The problem at this site is one of mixed chemistry. The target, the small ribosomal subunit protein bS6 from Candidatus Glassbacteria, offers a β-sheet face where greasy and aromatic side chains sit among charged ones, bordered by loops and a tail segment rich in prolines, acids and lysines. A binder has to cover the nonpolar surface without stranding the charges around it. The starting point was a nanobody, numbered here straight along the chain. All structures were modelled, and effects on binding were judged in silico from a model's view of the interface; nothing was measured.

Target sequence: MKKYEIVLLLDPTIGDSDIEAAFESVLEILRGQGTEIIQSETLDWGKRKLAYPVKKKETAYYRIFRFNAKTQVIGEIERRLRIDERVLRSMIVLYDPDAEKPIKPAEAKE

Starting nanobody: DVQLQESGGGLVQAGGSLRLSCAASGSFENFIKVGWWRQAPGKEREFVARIRFGGEIKLADSVKGRFTISIDSAENTLALQMNRLKPEDTAVYYCFALFFEQYWGQGTQVTVSS

Predicted complex (target, then binder):
Amino acid sequence: MKKYEIVLLLDPTIGDSDIEAAFESVLEILRGQGTEIIQSETLDWGKRKLAYPVKKKETAYYRIFRFNAKTQVIGEIERRLRIDERVLRSMIVLYDPDAEKPIKPAEAKE
Amino acid sequence: DVQLQESGGGLVQAGGSLRLSCAASGSFENFIKVGWWRQAPGKEREFVARIRFGGEIKLADSVKGRFTISIDSAENTLALQMNRLKPEDTAVYYCFALFFEQYWGQGTQVTVSS
Repeated sequence: MKKYEIVLLLDPTIGDSDIEAAFESVLEILRGQGTEIIQSETLDWGKRKLAYPVKKKETAYYRIFRFNAKTQVIGEIERRLRIDERVLRSMIVLYDPDAEKPIKPAEAKE
Repeated sequence: DVQLQESGGGLVQAGGSLRLSCAASGSFENFIKVGWWRQAPGKEREFVARIRFGGEIKLADSVKGRFTISIDSAENTLALQMNRLKPEDTAVYYCFALFFEQYWGQGTQVTVSS
């Protein structure tokens, strides 16, 4: 079991009245893979303007979750999120609070 | 596409202060992480300070108590206030932003003389 963080952007057309149910449905994808969601570390940013457009959308519902999972299930979670019509974008990274490590210069090129 | 531009670097005497600024084409408040890294000649780029989604700030141990990081929402700039500068702070300082991709500025030179 390792600790992960996911940044989850949901489609802004879902609407405020339906968004909690939508997030809960997406969380069930994670739970279906045996993940342990850390509810106390959830960050809800609400509907916000994006740093740049994603799939031609200018806004999205933002939420960050932290969860424990076996490394072997991360690929399947990413696959299921990629095909979910509610998900504009997701990013799963290994969570390490001390991991502000140097980034190699070659990785900074556009 | 996101472009980052640093300003405010220069030459300063030890004990002095500098304020670095970074301008972006996208809103800094909407990035997952924004911050500053630095690189001295012959060394690896090292972490200085960052602001994460939700407002969480982290500073490198070597700069705690001397440097302050902030976002000016009205100007849409990321700032690094550097006080009580030491010769060891001499480096090129890079603005950094993360939103699913990593974006870097071209850097601004800070030189601290004895």

In the starting model, CDR3 did much of the greasy work: F99 covered L9, L50, A51, Y52, V54 and Y62 of the target, and F100 covered L9, R89, S90 and M91. In CDR2, F53 lay over L43, W45, Y62 and I64, while R52 paired with the target's E5. K33 and R50 both formed salt bridges with the target's E100, and CDR1 ran along K49 and A51.

Candidate N30Q+F31N+Y103D, set against the starting design: predicted to underperform it by a wide margin. In CDR1, N30 had used its side chain to hydrogen-bond the backbone of the target's K49, and F31 had rested on A51; in CDR3, Y103 had lain against Y52. The model could not place the variant with confidence, so its new contacts are unknown. Losing two aromatic rings from the edge of the interface probably hurt. The starting design remained the working design.

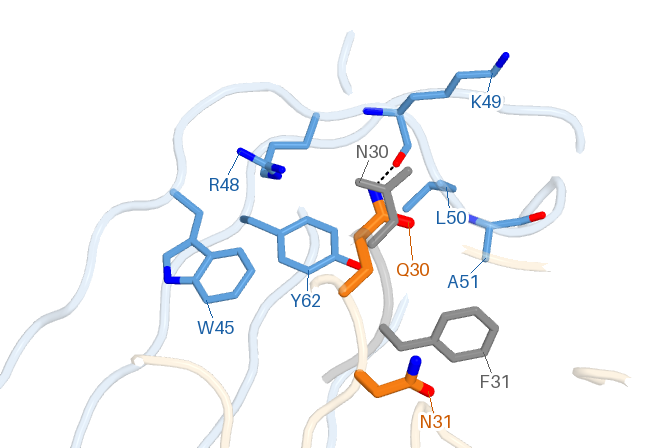
Close-up of N30Q and F31N, with the old side chains in gray, the new ones in orange and target residues W45, R48, K49, L50, A51 and Y62 in blue. Here and below, any dashes link polar atoms that lie close in one sampled model; the discussion ignores those that don't recur across predictions.

The predicted verdict on E29Y+F31R+R50S was strongly reduced binding. E29 had only grazed the target's W45 and R48, whereas F31 had covered A51 and R50 had held E100 through a salt bridge. Again no reliable pose came back. Serine is short and uncharged, so S50 could not have replaced that salt bridge, which may be part of the loss. The working design was unchanged.

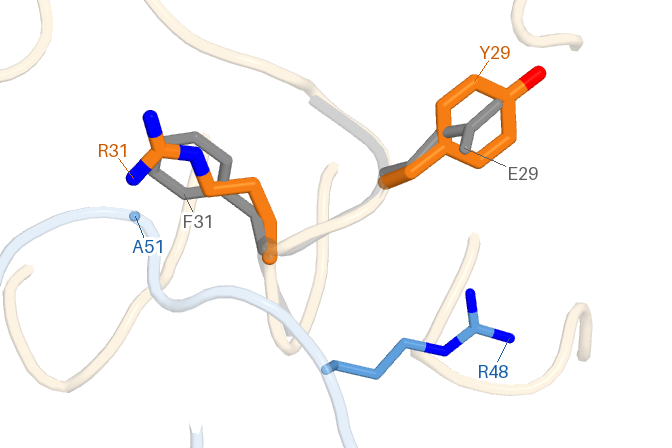
Close-up of F31R and E29Y beside target residues R48 and A51.

Should E29D+K33L+F53L+L98F be adopted, the target was expected to be held more tightly. L33 gave up the salt bridge with E100 and lay against the target's K101 and P102 instead. L53 kept W45 and I64 but let go of L43 and Y62, and in CDR3 F98 now covered M91 and P102, where L98 had touched only M91, and lightly. D29 behaved much as E29 had. R50 exchanged its salt bridge for side-chain hydrogen bonds to the backbone of P97 and A99. The added nonpolar cover near the tail probably helped, though the four mutations cannot be separated. This became the working design.

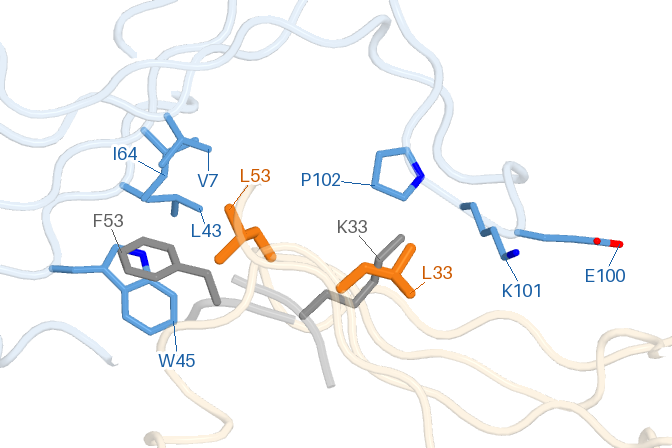
Close-up of F53L and K33L beside target residues V7, L43, W45, I64, E100, K101 and P102.

Adding G54F+G55T+E101D to the binder was predicted to make binding tighter. G54, in CDR2, had offered L43 almost nothing; F54 spread over the target's W45 and R48. T55 made no steady contact, just like G55, and in CDR3 D101 gained a hydrogen bond to Y52. L53 lost I64 along the way. An aromatic ring suits a surface that includes a tryptophan, so F54 is the likeliest contributor, but no variant isolated it. The working design now carried all three.

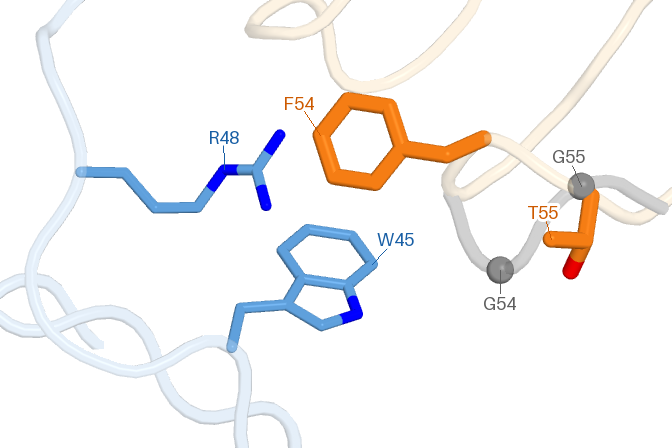
Close-up of G54F and G55T beside target residues W45 and R48, with the old binder laid onto the new pose.

Candidate E56F+K58R+Y103N, set against the working design: predicted to fall far short of it. In CDR2, E56 had formed a salt bridge with the target's R66 and K58 had lain along D98 and E100; in CDR3, Y103 had covered Y52. The variant had no dependable pose. K58R kept its positive charge, so charge at that position cannot explain the drop; the lost ring at Y103 might. The mutations were dropped.

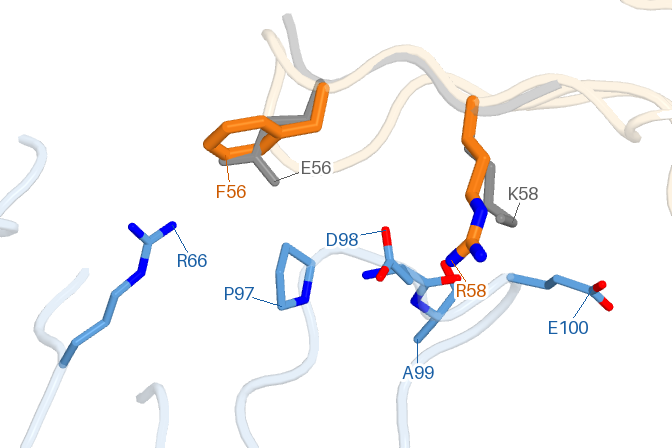
Close-up of K58R and E56F beside target residues R66, P97, D98, A99 and E100, with the variant laid onto the earlier design's pose.

The predicted verdict on L33K+R52L+F54N was reduced binding. K33 did form a salt bridge with the target's E100, and L52 found L43 and I64, but R52's salt bridge with E5 was gone, and N54 touched W45 without reaching R48. The binder also shifted, and R50 lost its hydrogen bonds to the backbone of P97 and A99. Leaving E5 unpaired was probably costly. The working design stayed as it was.

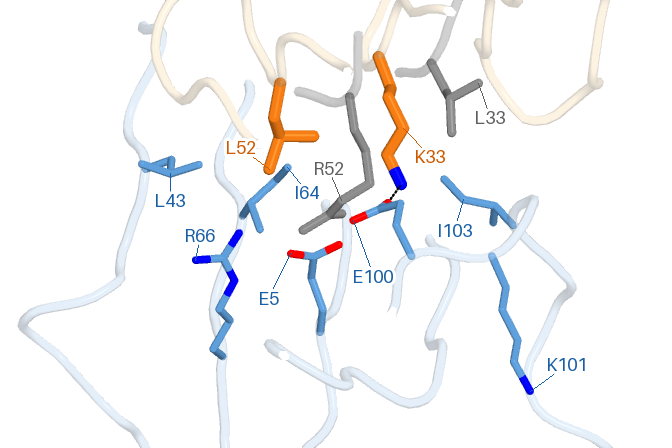
Close-up of R52L and L33K beside target residues E5, L43, I64, R66, E100, K101 and I103.

Should L53R+F96S+F99P be adopted, the target was expected to be held much more weakly. L53 had sat on the target's W45 and F96 on K101, while F99 had filled the space among L9, L50, A51, Y52 and Y62, its backbone hydrogen-bonded to Y52. No trustworthy pose emerged. Proline is smaller than phenylalanine and has no aromatic ring, so it probably left much of that surface uncovered. The working design was kept.

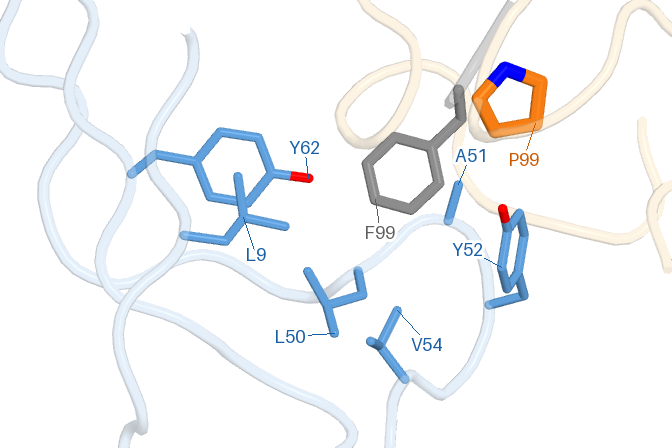
Close-up of F99P beside target residues L9, L50, A51, Y52, V54 and Y62, with the variant laid onto the earlier design's pose.

Adding L53G+E56D+D101Y to the binder was predicted to make binding far weaker. The positions had supplied, in turn, a nonpolar contact with the target's W45, a salt bridge with R66 and a hydrogen bond to Y52. The model gave no firm placement for the replacements. Glycine has no side chain with which to cover W45, a plausible part of the loss; D56 kept the negative charge but is shorter. None of the three was carried forward.

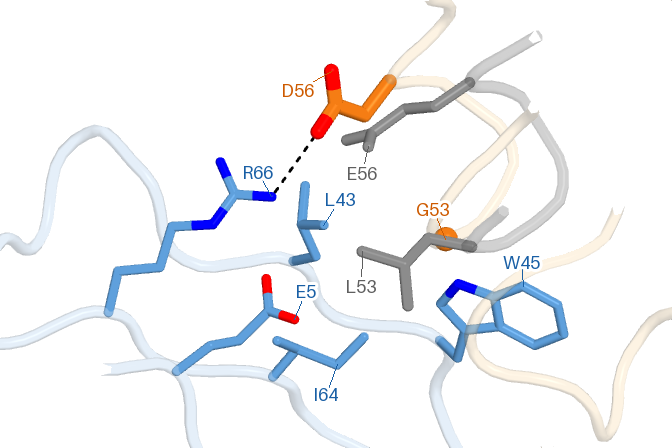
Close-up of L53G and E56D beside target residues E5, L43, W45, I64 and R66.

Candidate F28I+E56F+I57T, set against the working design: predicted to outperform it. F56 gave up the salt bridge with the target's R66 and lay against L43. Positions 28 and 57 made no steady contact before or after. Elsewhere in CDR1, S27 gained a backbone-to-backbone hydrogen bond with A51, and N30 reached L50. Nonpolar cover over L43 may have outweighed the lost charge pair. E56F had also been in an earlier, much weaker candidate, so its partners there may have been at fault. All three mutations entered the working design.

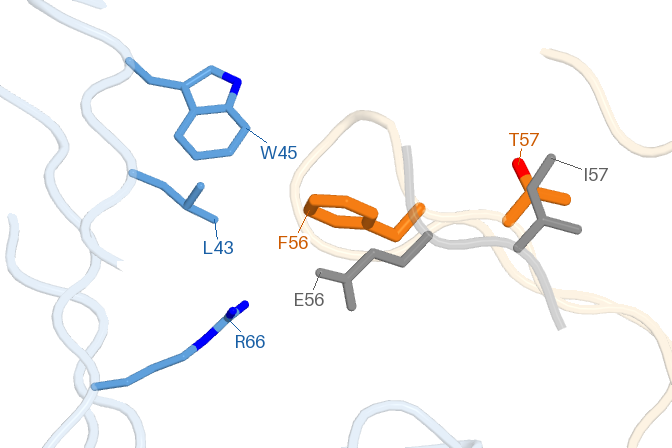
Close-up of E56F and I57T beside target residues L43, W45 and R66.

The predicted verdict on F54D+T55G+F98E was strongly reduced binding. F54 had by now covered W45, R48 and Y62 of the target; D54 made a salt bridge with R66 but sat near the like-charged E5. E98 paired with K104 and kept P102, yet lost M91. Each new salt bridge came at the price of aromatic cover, which probably mattered more. The working design held.

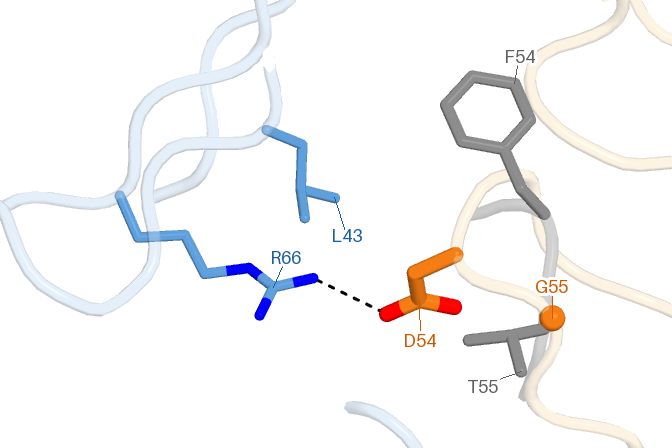
Close-up of F54D and T55G beside target residues L43 and R66, with the old binder laid onto the new pose.

Should S27E+N30W+R52K be adopted, the target was expected to be held much more weakly. S27 and N30 had both lain against the target's A51, N30 also touching K49 and L50 and hydrogen-bonding R48, while R52 had paired with E5. The variant's pose was too uncertain to read. Both CDR1 replacements are bulkier, and may not have fitted there. K52 kept the positive charge, so charge loss is no explanation. The working design was retained.

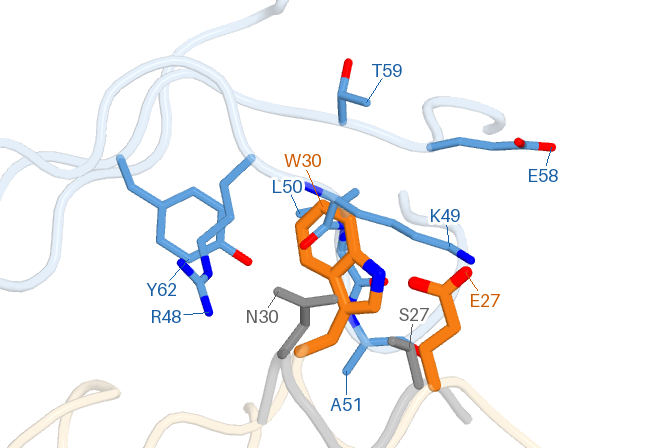
Close-up of N30W and S27E beside target residues R48, K49, L50, A51, E58, T59 and Y62, with the variant laid onto the earlier design's pose.

Adding N30F+R52H+K58N+F96E to the binder was predicted to make binding far weaker. Besides the roles of N30 and R52 already described, K58 had used its side chain to hydrogen-bond the backbone of the target's D98, and F96 had covered K101. With no confident model, the new contacts are unknown. F30 lacks asparagine's polar group, one possible reason among four changes. Nothing was carried forward.

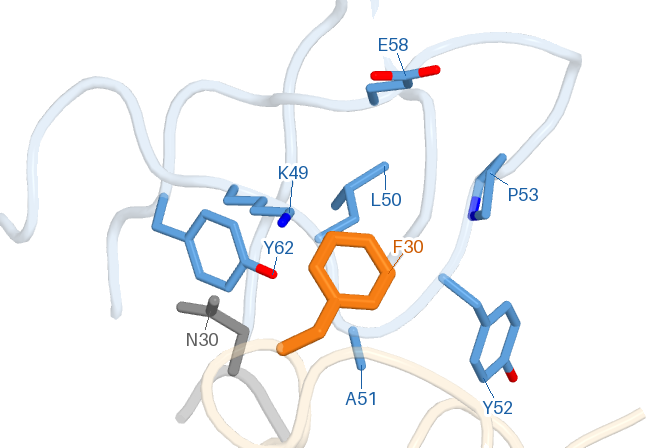
Close-up of N30F beside target residues K49, L50, A51, Y52, P53, E58 and Y62, with the variant laid onto the earlier design's pose.

Candidate R50Y+L53A+F96Y, set against the working design: predicted to underperform it by a wide margin. Y50 kept the hydrogen bond to the backbone of the target's A99 but lost the one to P97. A53 no longer touched I64, and Y96 left K101 for P102 and the backbone of I103. The whole pose moved, and S27 and F31 lost contacts with A51 and Y52. Alanine was probably too small to cover I64. The working design stood.

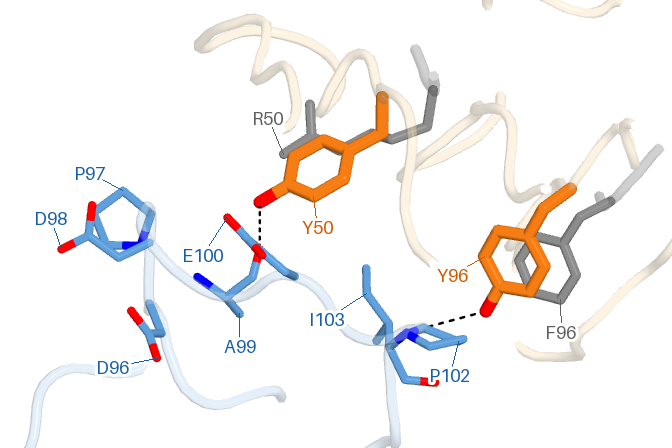
Close-up of R50Y and F96Y beside target residues D96, P97, D98, A99, E100, P102 and I103.

The predicted verdict on L33Y+F54D+F100E was strongly reduced binding. Y33 lay more firmly against the target's E100, K101 and P102 than L33 had. D54, however, made no steady contact, and E100 of the binder formed a salt bridge with R89 while abandoning L9, S90 and M91. A carboxylate is a poor substitute for a ring beside leucine and methionine, which probably weighed heavily. The working design was unaltered.

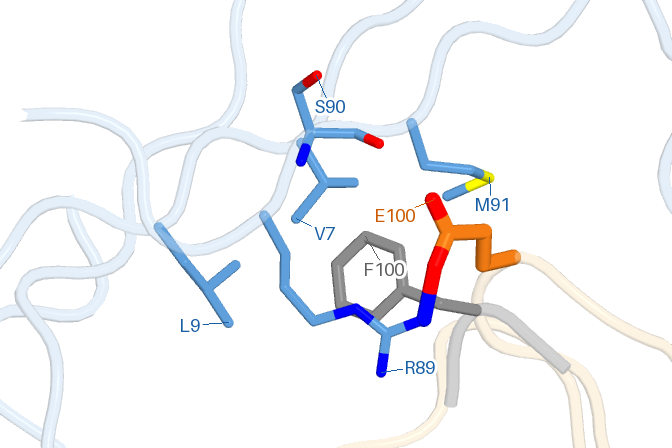
Close-up of F100E beside target residues V7, L9, R89, S90 and M91.

Should F54D+T55S+F99Y be adopted, the target was expected to be held much more weakly. D54 paired with the target's R66 but lost W45, R48 and Y62. Y99 kept A51 and Y52 yet lost L9, L50 and the backbone hydrogen bond to Y52. Tyrosine's added hydroxyl may sit badly in so greasy a spot. The working design was left alone.

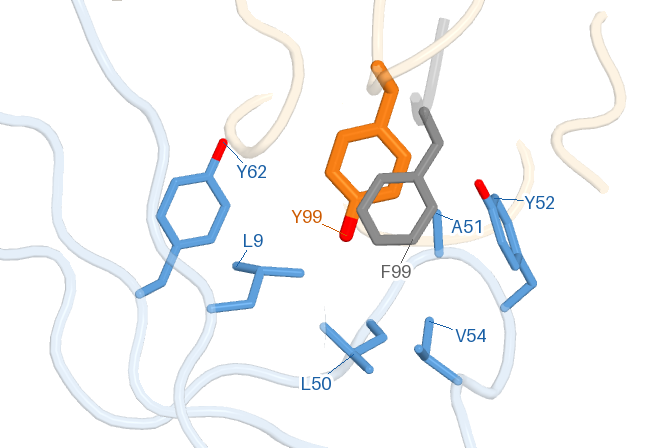
Close-up of F99Y beside target residues L9, L50, A51, Y52, V54 and Y62.

Adding G26Y+L33Y+F56Y to the binder was predicted to make binding weaker. Y26 covered the target's A51 and Y52, Y33 gained a side-chain hydrogen bond to the backbone of E100, and Y56 stayed on L43. Against that, S27 lost its contacts with A51, and N30 its hydrogen bond to R48. The bulk of Y26 may have disturbed CDR1, but the contacts do not settle it. The mutations were set aside.

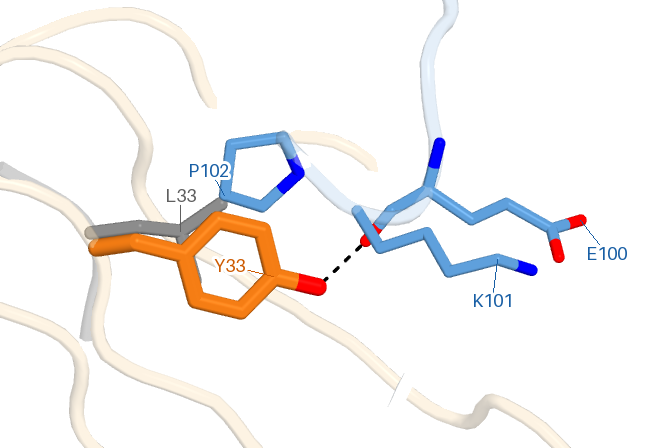
Close-up of L33Y beside target residues E100, K101 and P102.

The best design overall was therefore the one that took in F28I+E56F+I57T on top of the two earlier sets of accepted mutations. It was predicted to bind far better than the starting nanobody.

Final design: DVQLQESGGGLVQAGGSLRLSCAASGSIDNFILVGWWRQAPGKEREFVARIRLFTFTKLADSVKGRFTISIDSAENTLALQMNRLKPEDTAVYYCFAFFFDQYWGQGTQVTVSS

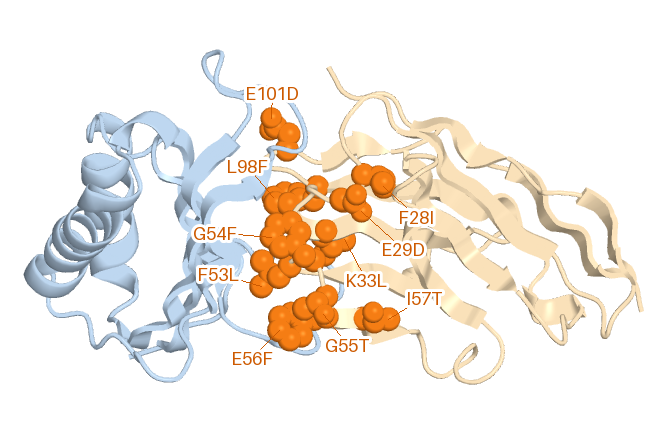
The whole final complex, with the target in pale blue, the binder in pale orange and the side chains that differ from the start as orange spheres.

For this target, the predictions favor a broad nonpolar surface with a few well-placed polar anchors. In CDR3, phenylalanine looks best at 96, 98, 99 and 100, facing K101, M91 with P102, the L9 to Y52 patch, and L9 with M91; every polar replacement tried there came in a much weaker candidate. In CDR2, F54 over W45, R48 and Y62 is favored over asparagine or aspartate, even when the acid reaches R66. Leucine at 53 did better than arginine, glycine or alanine, and F56 over L43 is acceptable in the right company. At 33, leucine is preferred, since neither lysine nor tyrosine helped despite new contacts with the tail.

The polar anchors deserve protection: R52 facing E5, R50 and K58 reaching the tail backbone, and N30 and S27 along R48 to A51, where larger residues fared badly. F31 and Y103 should stay aromatic. All of these lessons come from mutations made in groups, so each remains a leaning, not an isolated effect. The thing to avoid is buying one new salt bridge with the loss of a ring that covers the greasy surface.